The target was a putative gamma-glutamylcyclotransferase from Lachnospiraceae.

Target sequence: MNNHKAKTQLETSQKLTAPYLFTYGTFRHPYVQKHILGRVIEGQEAVLEGYTINCAGQYYDIIEKADANVPGVILPLTEEELDRADIWEDVPLYKRCRKKVRIANGFVTAIVYVKTNRTEPFIELTDYASLSQLSEEKLKEAIDACVASHPELQNMHKQK

Starting nanobody, numbered sequentially along the chain: QVQLQESGGGLVQAGGSLRLTCALSERIDSFRLLGWFRQPPGKEREFVASLRYSSGTTHYTDSVKGRFTISRDNAENTLYLQMNSLKTEDTAVYYCAAINFGDGVIIDGLAYWGQGTQVTVSS

Modelled complex:
């Protein structure tokens, strides 16, 4: 009779894995990670298959496109760190979406931020090298302003 | 190219008021954060006030709370800073800023600054 074993097994299995964030942009930069997420995070190279980047307007956005790929990095985050990422993404202007991404040894499900309302025309990004051209100096100005204007980031940072 | 132009600065006695205006060359709803910063004589530029466009939420540095009000006029693409009960320590060059952030922000589009307007508060 296995009633005792079944009860014990059921009680111990409950924890969901921490989320992965897929980033193709500023969260790849250690300075953004440290000051927005709270630490520098070791990431793993990843690819979002079947998507490309729309560069119309002032923000990149991912768009479905067969035979296209978006290179990036996955970051293992805590839920609190993902809540801070929401601030940087100005949720709900962008929203969390779960998507399958390719890594060296298969696929994982990761959070990808996707634009909520699309009013821009489609202009495909053709030179992905521009995604990595952000300087710490330009990032510092935007981060300082973001942190100064968001008590949630100030308070979380002080508590750590 | 995004351009910001401040106006409304000048010389005012302590206890007085000024209203700063910032005209933007682009739609104000193109930016996630609109703000005012200031650079006092011999000091680094510091945060004064911000308005998050998406929520309308405002935030102020402690030294100006209750005295300064940030606001906007979307139809005129204009940001305002109403400054009341001015003190001599409010003397600075005031800058408006339009700031974008997020994972997908496009290079060179993170922060745009005006040229600055001088505010001088005399005792």
């Amino acid at each position: 009779m296995n009633n005792h074993k079944a009860k014990t097994q059921l009680e111990t299995s409950q924890k969901l894995t921490a989320p992965y964030l897929f980033t193709y942009g500023t969260f790849r930069h250690p300075y953004v990670q440290k000051h927005i997420l709270g630490r520098v995070i070791e990431g793993q190279e990843a690819v979002l298959e079947g998507y490309t980047i729309n560069c119309a307007g002032q923000y990149y956005d991912i768009i479905e496109k067969a035979d296209a790929n978006v290179p990036g990095v996955i970051l293992p985050l805590t839920e609190e760190e993902l809540d801070r990422a929401d601030i940087w993404e100005d949720v709900p202007l962008y929203k969390r979406c779960r998507k399958k991404v390719r890594i060296a040894n298969g696929f994982v499900t990761a959070i990808v931020y996707v634009k909520t309302n699309r009013t821009e025309p489609f202009i495909e990004l053709t030179d992905y090298a521009s995604l990595s051209q952000l300087s710490e100096e330009k990032l510092k100005e935007a981060i300082d302003a973001c942190v100064a204007s968001h008590p949630e980031l100030q308070n979380m940072h002080k508590q750590k | 190219q995004v351009q910001l132009q401040e106006s409304g600065g000048g010389l005012v006695q302590a206890g007085g008021s000024l209203r700063l205006t910032c005209a933007l060359s682009e739609r104000i709803d193109s930016f996630r954060l609109l703000g005012w910063f200031r650079q006092p004589p011999g000091k680094e530029r510091e945060f004064v006030a911000s308005l998050r466009y998406s929520s309308g939420t405002t935030h102020y540095t402690d030294s100006v709370k209750g005295r300064f009000t940030i606001s906007r006029d979307n139809a005129e693409n204009t940001l305002y800073l109403q400054m009341n009960s001015l003190k001599t320590e409010d003397t600075a060059v005031y800058y408006c800023a339009a700031i974008n952030f997020g994972d997908g922000v496009i290079i060179d589009g993170l922060a745009y600054w005006g040229q600055g307007t001088q505010v001088t508060v005399s005792s």

All structures and binding effects described here were computed, not measured.

## Mutant 1: S50R

Binder Ser50, in CDR2, only grazed target Ser149. The binder bearing S50R was predicted to outperform the starting design and became the parent sequence. Arg50 lay against Ser149 and hydrogen-bonded to its backbone, while binder His59 lost a hydrogen bond to target Ala148. Arginine's longer reach probably made the trade worthwhile.

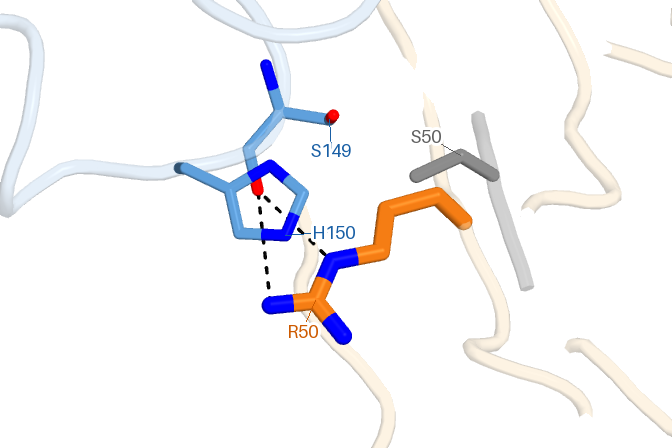
S50R beside target Ser149 and His150, with the old side chain gray, the new one orange and target residues blue. Each close-up shows one of several predicted models, with close polar atoms joined by dashes; some don't hold up in repeat predictions, and the text doesn't count them.

## Mutant 2: N100R, I107P, A111L

In CDR3, Asn100 hydrogen-bonded to target Tyr59, Ile107 brushed target Leu134, and Ala111 touched target Glu141. This mutant had higher predicted affinity, and all three changes were carried forward. Arg100 lay along target Gln58 and Tyr59, Pro107 met target Tyr60, Gln133 and Leu134, and Leu111 added target Ala142. Broader packing may have helped, but the individual contributions were not separated here.

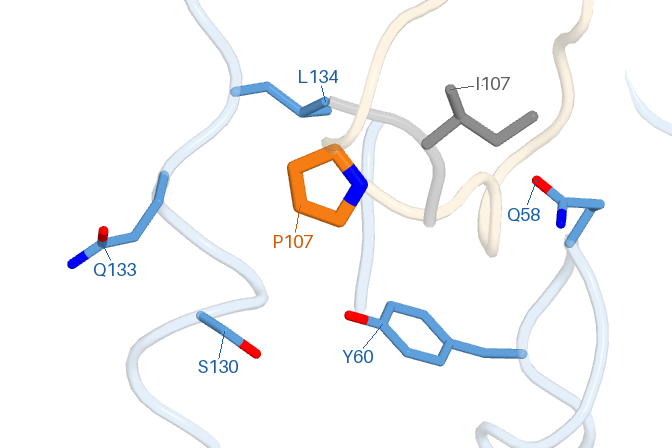
I107P near target Tyr60, Gln133 and Leu134.

## Mutant 3: D108T

Asp108 of CDR3 had no consistent target partner in the parent sequence. With D108T, modelled binding was about as strong as before, and the change was not kept. Threonine found no partner either, which likely explained the indifference.

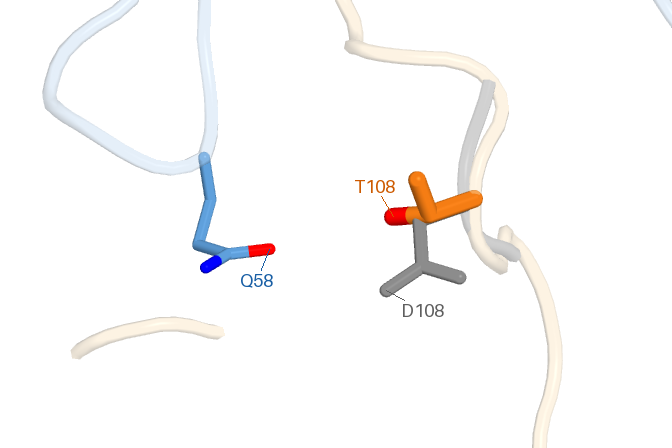
D108T with target Gln58.

## Mutant 4: F31H, D103A, L110Y

Phe31 of CDR1 grazed target Tyr59. In CDR3, Asp103 hydrogen-bonded to target Thr23 and the backbone from Tyr24 to Phe27, while Leu110 touched target Leu134, Leu139 and Ala142. Once these changes were in, predicted affinity was lower. His31 had no stable contact, Tyr110 added target Thr26, and Ala103 lacked the carboxylate's hydrogen bonds. That loss was a plausible cause, though not isolated.

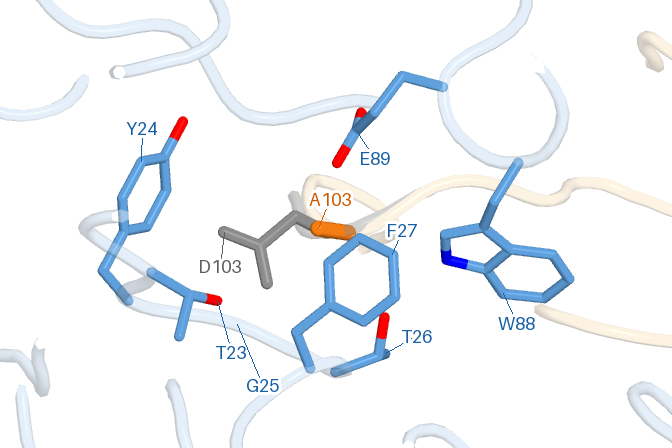
D103A beside target Thr23 to Phe27, Trp88 and Glu89.

## Mutant 5: I106V

Ile106 of CDR3 rested on target Cys55, Gln58, Tyr59 and Tyr60. The binder bearing I106V was predicted to perform like the parent sequence, which was retained. Valine lost Cys55 and Tyr59 but kept the other contacts, including backbone pairing with Gln58, suggesting that the extra methyl group mattered little.

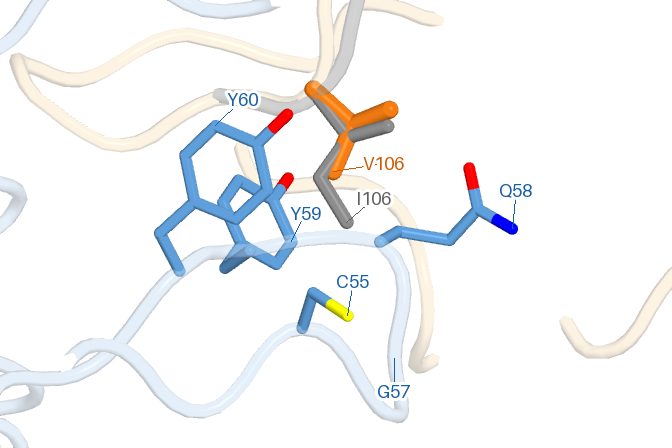
I106V against target Cys55, Gln58, Tyr59 and Tyr60.

## Mutant 6: G104L

Gly104 of CDR3 formed a backbone hydrogen bond with target Tyr60. The G104L mutant had lower computed affinity than the parent sequence. Leucine kept that bond and contacted target Tyr24, Tyr60 and Tyr94, but binder Asp103 lost its bonds to target Tyr24 and Gly25. The added bulk apparently disturbed its neighbor.

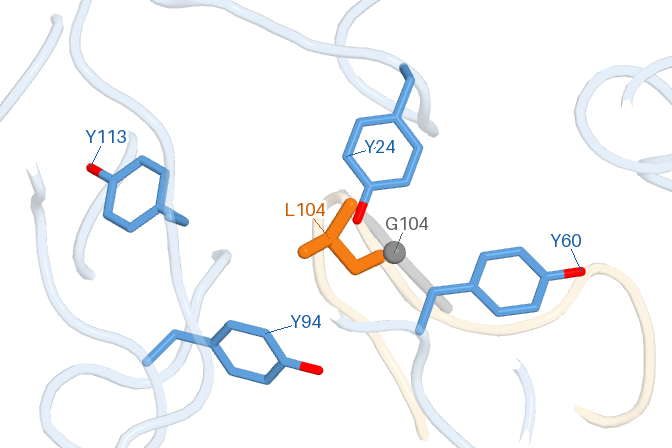
G104L among target Tyr24, Tyr60, Tyr94 and Tyr113.

## Mutant 7: I99K

Ile99 of CDR3 lightly touched target Tyr59, Ala142 and Ala145. In the I99K mutant, modelled binding was far weaker. Lysine lay on Ala145 without gaining a polar partner, so the likely cost was placing a charge against a nonpolar surface.

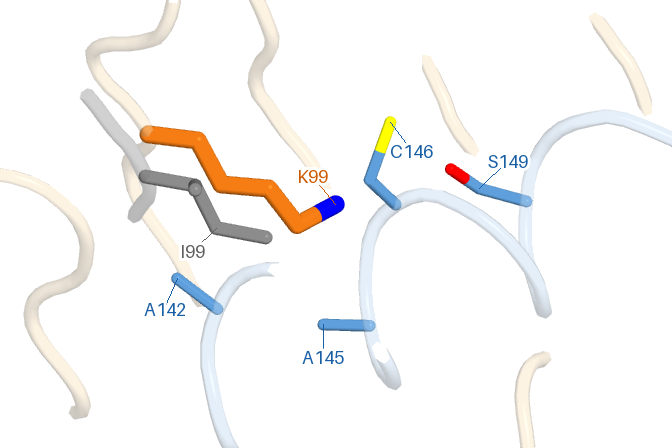
I99K facing target Ala142, Ala145, Cys146 and Ser149.

## Mutant 8: R52K, S54L, L111H

In CDR2, Arg52 formed a salt bridge with target Asp90 and hydrogen bonds to target His150 and the Ile87 backbone, while Ser54 bonded to Asp90 and touched target Leu93. Leu111 of CDR3 contacted target Glu141 and Ala142. With all three replaced, expected affinity was far lower. Lys52 kept the salt bridge but lost Ile87, Leu54 lost the Asp90 bond, and His111 bonded to Glu141. The thinner CDR2 network may have been responsible, though no change was tested alone.

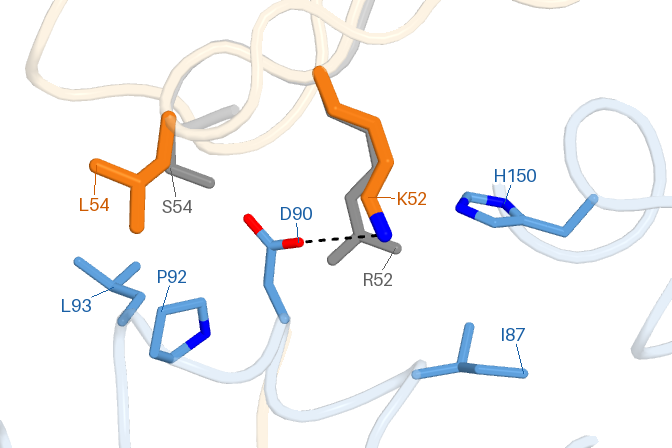
R52K and S54L near target Ile87, Asp90, Leu93 and His150.

## Mutant 9: L33I

Leu33 of CDR1 leaned on target His150. The binder bearing L33I was predicted to underperform the parent sequence. Isoleucine still touched His150, so the contacts did not explain the decline.

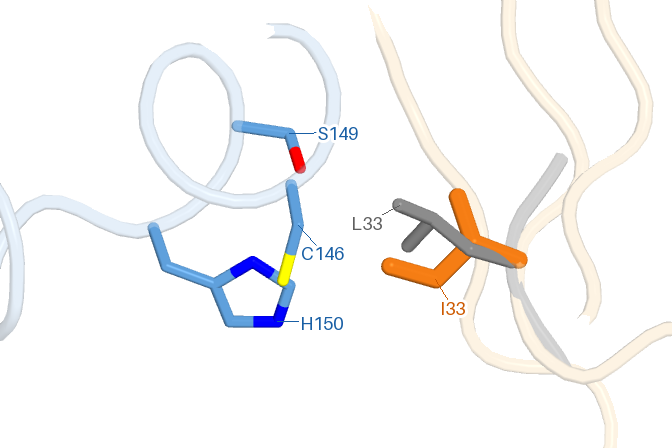
L33I near target Cys146, Ser149 and His150.

## Mutant 10: S30I

Ser30 of CDR1 skimmed target Gln58 and Tyr59. The S30I mutant had similar computed affinity and was not adopted. Ile30 rested on Gln58 and its backbone bonded to Tyr59, apparently for little net benefit.

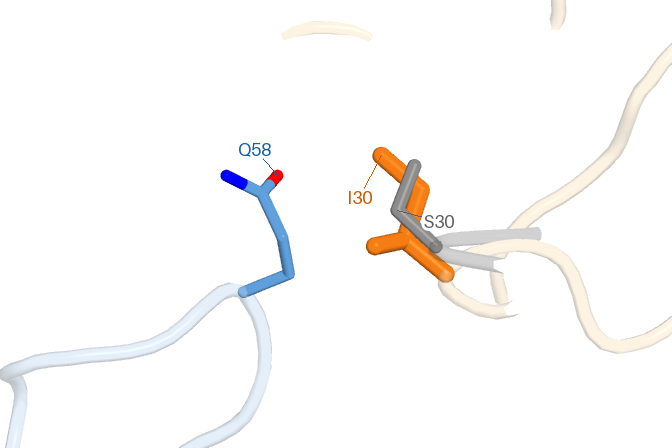
S30I beside target Gln58.

## Mutant 11: L111A

Leu111 of CDR3 contacted target Glu141 and Ala142, and L111A restored the starting residue. Modelled binding was stronger, and this mutant became the parent sequence. Alanine kept Glu141, while binder Arg50 and Arg52 settled against target His150 in place of binder Leu33. The smaller residue perhaps allowed better seating. By implication, mutant 2 owed its gain to N100R, I107P or both.

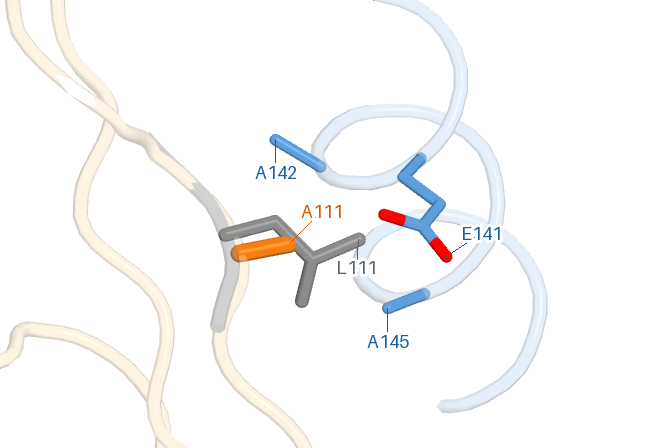
L111A beside target Glu141, Ala142 and Ala145.

## Mutant 12: F31D, D108Q, L110P

Phe31 of CDR1 and Asp108 of CDR3 made glancing contacts with target Tyr59 and Leu134, respectively, and binder Leu110 sat on target Leu139 and Ala142. Once the changes were in, predicted affinity was far lower. The binder shifted, with Asp31 forming a salt bridge to target Lys115, Gln108 lacking a partner, and Pro110 trading Leu139 for target Lys138. Binder Arg32 lost its hold on target Tyr59 and Trp88, which may have contributed.

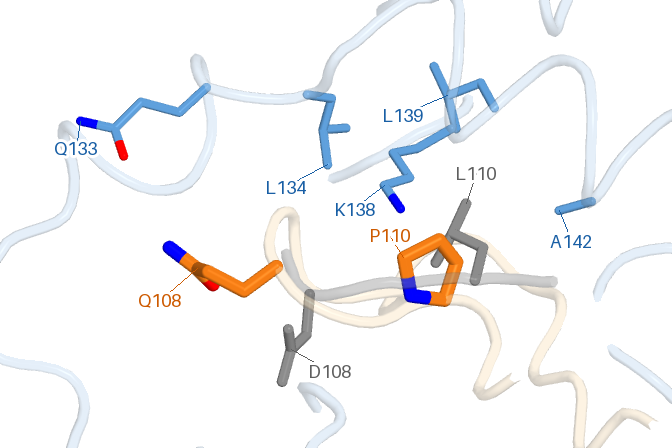
L110P and D108Q near target Leu134, Lys138, Leu139 and Ala142.

## Mutant 13: G104D

Gly104 of CDR3 met target Tyr60 backbone to backbone. The binder bearing G104D was predicted to fall far short of the parent sequence. Aspartate hydrogen-bonded to target Tyr94 but sat close to the negative charge of target Glu89. Together with G104L, this suggested little room for a side chain, with repulsion adding to the penalty.

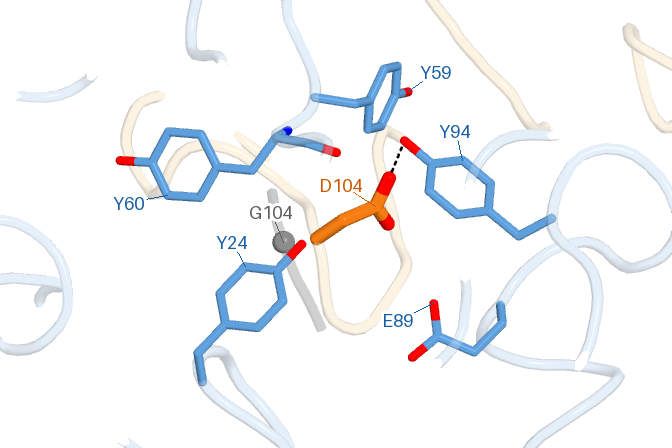
G104D among target Tyr59, Tyr60, Glu89 and Tyr94.

## Mutant 14: F31D

Binder Phe31, in marginal contact with target Tyr59, was now changed alone. The F31D mutant had far lower computed affinity. Asp31 again paired with target Lys115, and binder Arg32 again lost target Tyr59 and Trp88. Phenylalanine may therefore have supported the shape of CDR1, and this change alone could have accounted for mutant 12.

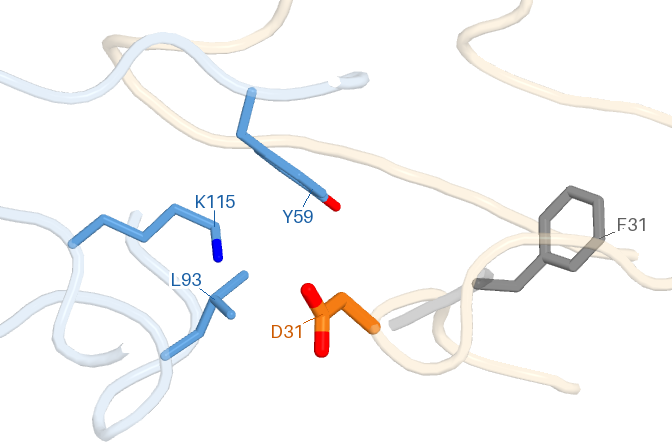
F31D near target Tyr59, Leu93 and Lys115, with the old binder overlaid on the new pose.

## Mutant 15: D103S

Asp103 of CDR3 hydrogen-bonded to target Thr23 and the backbone from Tyr24 to Phe27. In the D103S mutant, predicted binding was far weaker. Serine bonded to target Thr26 and Glu89, but most of the network disappeared. As alanine had also suggested, this site probably needed a carboxylate to accept hydrogen bonds from its backbone amides.

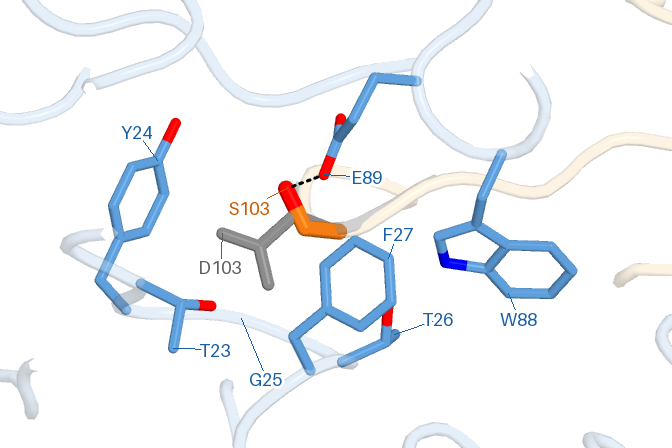
D103S beside target Thr23 to Phe27, Trp88 and Glu89.

## Final design

Mutant 11 was the best overall. It carried S50R, N100R and I107P and was predicted to bind far better than the starting nanobody, with a confidently modelled interface.

Final sequence: QVQLQESGGGLVQAGGSLRLTCALSERIDSFRLLGWFRQPPGKEREFVARLRYSSGTTHYTDSVKGRFTISRDNAENTLYLQMNSLKTEDTAVYYCAAIRFGDGVIPDGLAYWGQGTQVTVSS

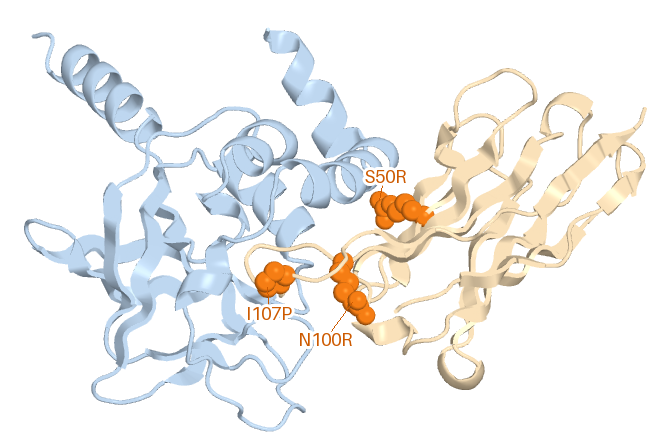
The final complex, with the target pale blue, the binder pale orange and side chains differing from the start as orange spheres.

## What the predictions favored

The predictions favored a CDR3 with Asp103 against the target's Thr23 to Phe27 segment, glycine at 104, and nonpolar Ile99 and small Ala111 facing the helix around target Ala142. Binder Arg100 and Pro107 were favored as a pair. In CDR2, the preferred residues were hydrogen-bond donors: Arg50 for target Ser149 and, less certainly, Arg52 and Ser54 for target Asp90. CDR1 did best with Phe31 and Leu33, while binder positions 30, 106 and 108 tolerated the single changes tried.

The predictions argued against lysine at binder position 99, bulk or negative charge at 104, aspartate at 31 and loss of the carboxylate at 103. New contacts, even a salt bridge, did not compensate when the existing bonds of binder Asp103 or Arg32 were disrupted.